The target is the retrotransposon gag domain-containing protein of Austropuccinia psidii MF-1.

Target sequence: MGKELLKEVPKIKECPHFSGEGEYDHMEFIRGIDRIKEDFELPERLVTSRFNAFFTKSAHRWYIKLRQAYEHQSWTWWKTQIINKWANDAWMVKVETAFESAKFNADEEKALPWFCQQKDRLTALYPDMSEFMIHRKILKQCGGDLEHAVKRRTTEQSSAEDIINILEEVTTRTKNVLVG

Starting binder sequence: SDDDDDDDAAIFIKLNPGASPARIIRRMEMIIRYFKYMYKNSGYLSSESYKKELEQAERLLPLLKKKLQ

Every structure and effect described here is a computed prediction, and none rests on a binding measurement.

The first variant, M30R in binder helix 2, is predicted to weaken binding. In the starting design, which remains the parent, the methionine lies against target M92. The arginine variant cannot be placed reliably on the target, so its contacts are unknown, but a charged group may be a poor substitute in this nonpolar pairing.

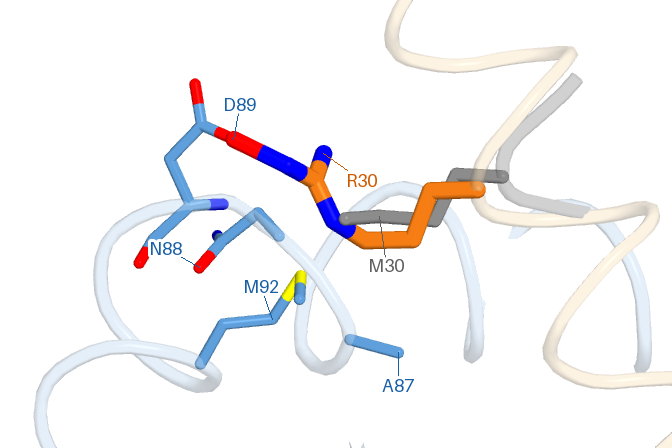
M30R near target A87, N88, D89 and M92, with the old side chain in gray, the new one in orange and target residues in blue. In every panel, a dashed line is a polar contact in that particular model; some don't hold up in repeat predictions, and the text doesn't count them.

E53Y, in helix 3, gives a large predicted loss and is discarded. The parent's glutamate rests against target T76 and K79, forming a hydrogen bond with the first and a salt bridge with the second. No dependable model of the complex emerges with tyrosine. Its neutral, bulky ring cannot reproduce the salt bridge, which is a plausible cause of the loss.

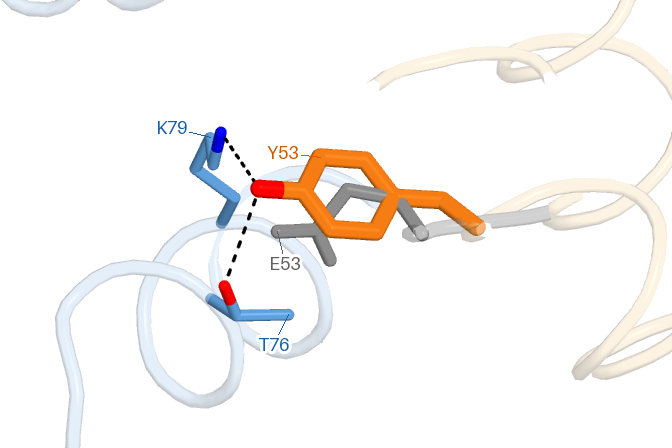
E53Y with target T76 and K79.

Y50L, also in helix 3, leaves the score essentially unchanged. The tyrosine lies against target D34 and hydrogen-bonds to it, whereas leucine only grazes target K79. Giving up the ring and its hydroxyl at no evident cost suggests that this contact with D34 contributes little. The parent keeps Y50.

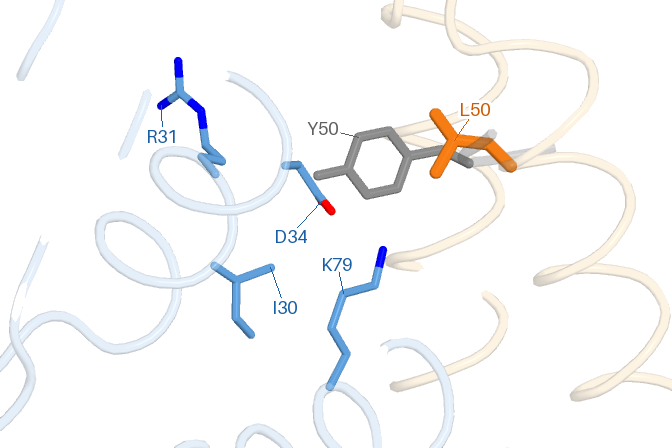
Y50L with target I30, R31, D34 and K79.

Y34T, in helix 2, is predicted to strengthen binding greatly. Tyrosine contacts target M27, I83 and A87, and the much smaller threonine retains M27 and I83. Along the same helix, binder R26 and K36 gain salt bridges to target D89 and D128, and binder R33 reaches target M92. In helix 1, F12 loses target T80 and L15 loses target L66. These scattered changes suggest that removing the ring lets helix 2 settle more favorably. This variant becomes the parent.

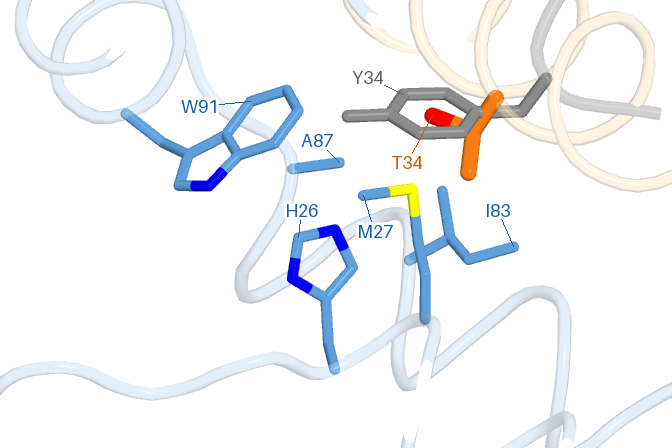
Y34T with target H26, M27, I83, A87 and W91.

The variant combining I31V and M38F, both in helix 2, is superior by the score. Valine keeps the isoleucine's contacts with target T80 and I83 but gives up N84. Phenylalanine keeps the methionine's contacts with target M27 and I30 and adds R31. Elsewhere, binder F12 regains target T80 and binder Y44 meets target E38, while binder R33 and K40 lose hydrogen bonds to the target backbone. The ring may cover its largely nonpolar patch better, but the two mutations cannot be credited separately. Both are carried forward.

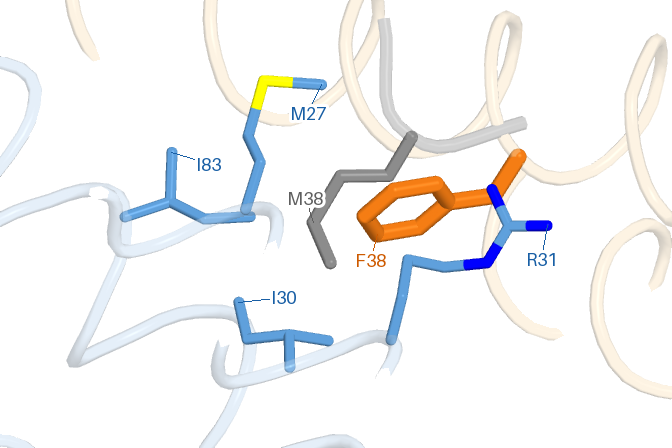
M38F with target M27, I30, R31 and I83.

R27Q, in helix 2, is neutral by the score and is not adopted. The parent's arginine makes only marginal contact with target N84 and N88, while glutamine hydrogen-bonds to the backbone of target N84 and A87. The new bonds bring no net advantage, perhaps because they merely replace bonds to water.

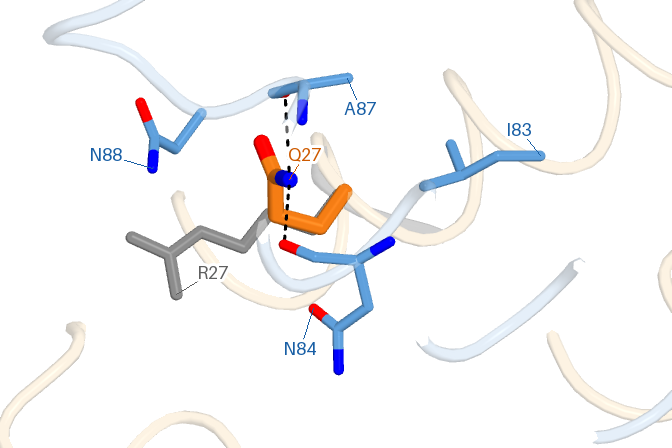
R27Q with target I83, N84, A87 and N88.

For L15Y, in helix 1, the result is a large predicted loss. Leucine sits among target L66, Y70 and Q81. Tyrosine instead lies against target Q73 and W77, with a backbone-mediated hydrogen bond to W77. Binder I11, F12 and V31 also lose their respective contacts with target Y70, N84 and I83, although binder R27 and R33 gain some. The larger, more polar side chain probably does not fit the leucine's site and displaces the helix. L15 is retained.

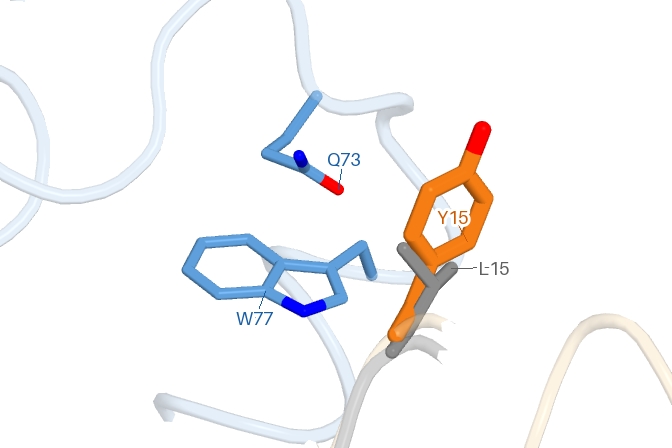
L15Y with target Q73 and W77, the old binder overlaid on the new pose.

D8A, in helix 1, has no appreciable effect on predicted binding. The aspartate only brushes target W77, and alanine has no persistent partner, as expected of a peripheral position. A few contacts appear elsewhere, including binder L15 with target W77, but the parent is unchanged.

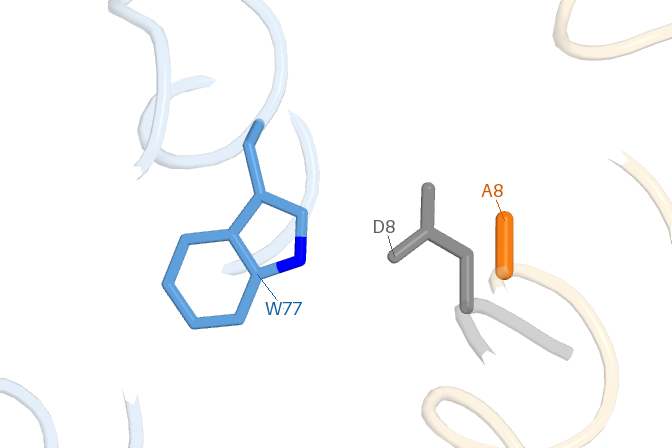
D8A with target W77.

R33E and F35W, introduced together in helix 2, are predicted to weaken binding sharply. The arginine lies against target P127 and D128; glutamate keeps P127 but puts a negative charge near that of D128. Tryptophan contacts target K79 and I83, as phenylalanine does, yet binder F12 and V31 both lose target T80. Charge repulsion, crowding by the larger ring, or both could be responsible. Neither mutation is kept.

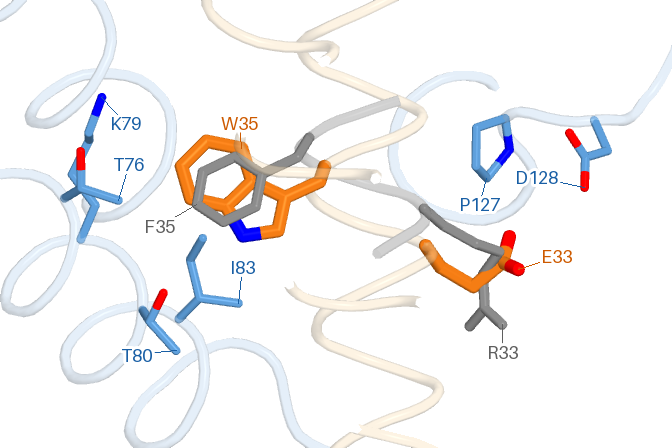
R33E and F35W with target T76, K79, T80, I83, P127 and D128.

With R26E, in helix 2, the variant scores about level with the parent and is set aside. In this parent the arginine makes only a glancing contact with target D89, and glutamate makes no lasting contact at all. Tolerance of a charge reversal suggests that the salt bridge to D89 seen after Y34T is dispensable.

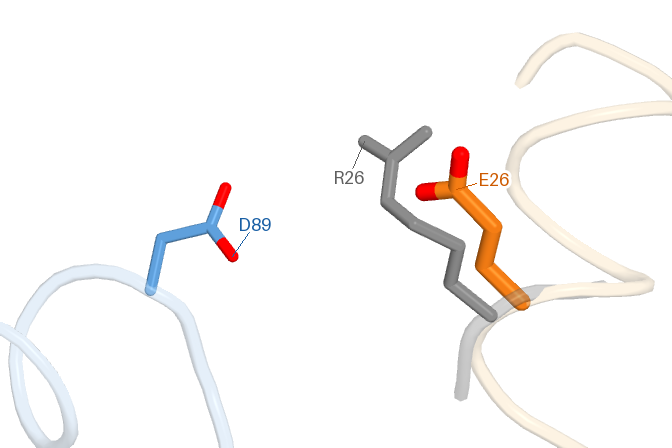
R26E with target D89.

Y50K, in helix 3, yields a predicted gain. The tyrosine at this stage hydrogen-bonds to target R31 and D34, whereas lysine forms salt bridges with both D34 and E38 of the target. Binder S46 adds a hydrogen bond to target E38 and binder F35 reaches target T76, while binder M30 and F38 lose target M92 and R31, respectively. Since leucine made no difference here in an earlier parent, the benefit probably comes from matching the acidic pair with a positive charge rather than from removing the ring. The lysine variant is the new parent.

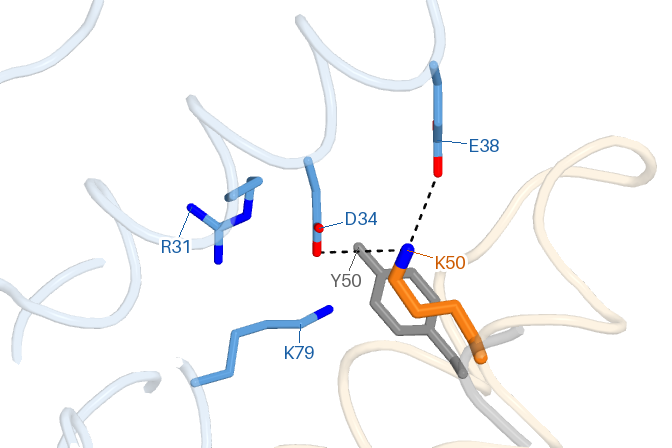
Y50K with target R31, D34, E38 and K79.

R33N, in helix 2, is inferior by the score, so the arginine stays. The shorter, neutral asparagine still touches target P127 but no longer reaches D128. Nearby contacts rearrange, with binder M30 and Y37 losing P127 and binder K36 gaining it. A long, positive side chain appears to suit this acidic target loop. That reading agrees with the loss in the variant containing R33E, although it does not clear F35W.

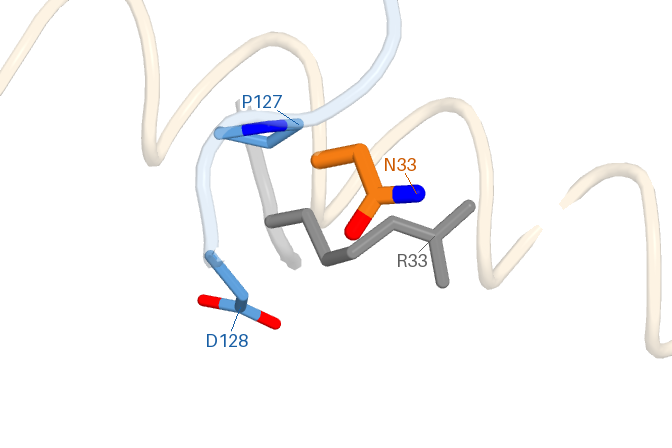
R33N with target P127 and D128.

N16S, in the loop after helix 1, is predicted to weaken binding substantially and is dropped. Asparagine hydrogen-bonds to target N84, while serine holds no stable contact with the target. Binder L15 also loses target L66, and contacts along helix 2 shift. Serine is polar too, but is probably too short to maintain a bond that may help position this part of the binder.

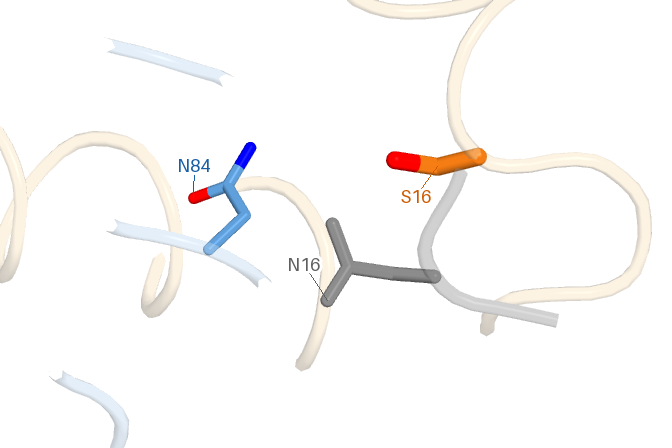
N16S with target N84.

Y37F, in helix 2, produces a predicted loss. Both rings lie against target M27, T123 and P127, and the hydroxyl that is removed has no identified hydrogen bond, so the local contacts do not explain the result. Binder E53 does come close to the like-charged target D34, which might contribute. The parent keeps its tyrosine.

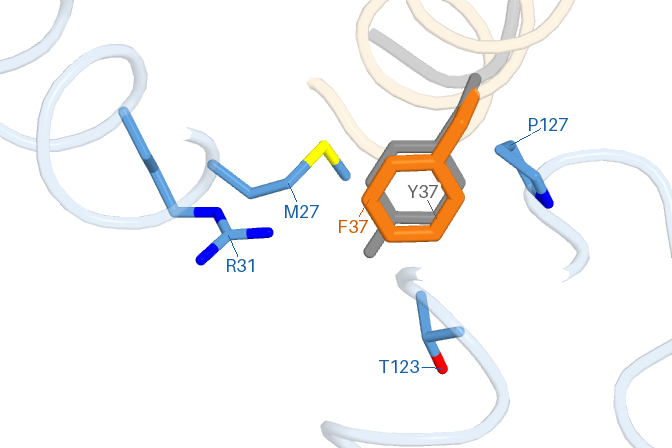
Y37F with target M27, R31, T123 and P127.

I11V, in helix 1, makes no real difference to the score and is not carried forward. Both branched side chains rest on target Y70, so the extra carbon of isoleucine seems unnecessary for this contact.

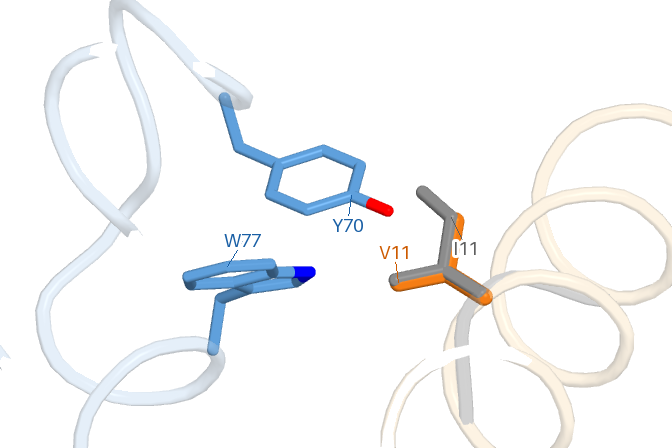
I11V with target Y70 and W77.

The best design overall is the Y50K variant, which also carries I31V, Y34T and M38F. It is far superior to the starting design by the score, and its interface is modelled with confidence.

Final binder sequence: SDDDDDDDAAIFIKLNPGASPARIIRRMEMVIRTFKYFYKNSGYLSSESKKKELEQAERLLPLLKKKLQ

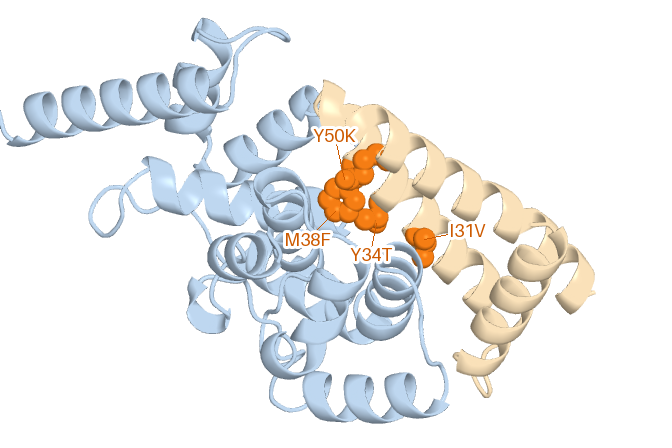
The final complex, with the target in pale blue, the binder in pale orange and the side chains that differ from the start as orange spheres.

For this target, the predictions favor a largely nonpolar center with well-fitted side chains. In binder helix 2, a compact T34 is preferred to tyrosine against target M27 and I83. V31, on target T80 and I83, and F38, on target M27 and I30, are supported as a pair. Methionine is preferred to arginine at binder position 30, and tyrosine to phenylalanine at 37. Helix 1 is best served by L15 against target L66, Y70 and Q81, with either isoleucine or valine at 11. Binder F12 and F35 also line the interface, although neither is varied alone.

Around this center, the predictions favor polar side chains with the reach and charge to match their partners: binder N16 for target N84, R33 beside target D128, K50 for target D34 and E38, and E53 for target T76 and K79. Binder positions 8, 26 and 27 tolerate the substitutions tried. The changes to avoid are tyrosine at 15, 34 or 53, a positive charge at 30, shortening N16 or R33, removing the Y37 hydroxyl, and combining R33E with F35W.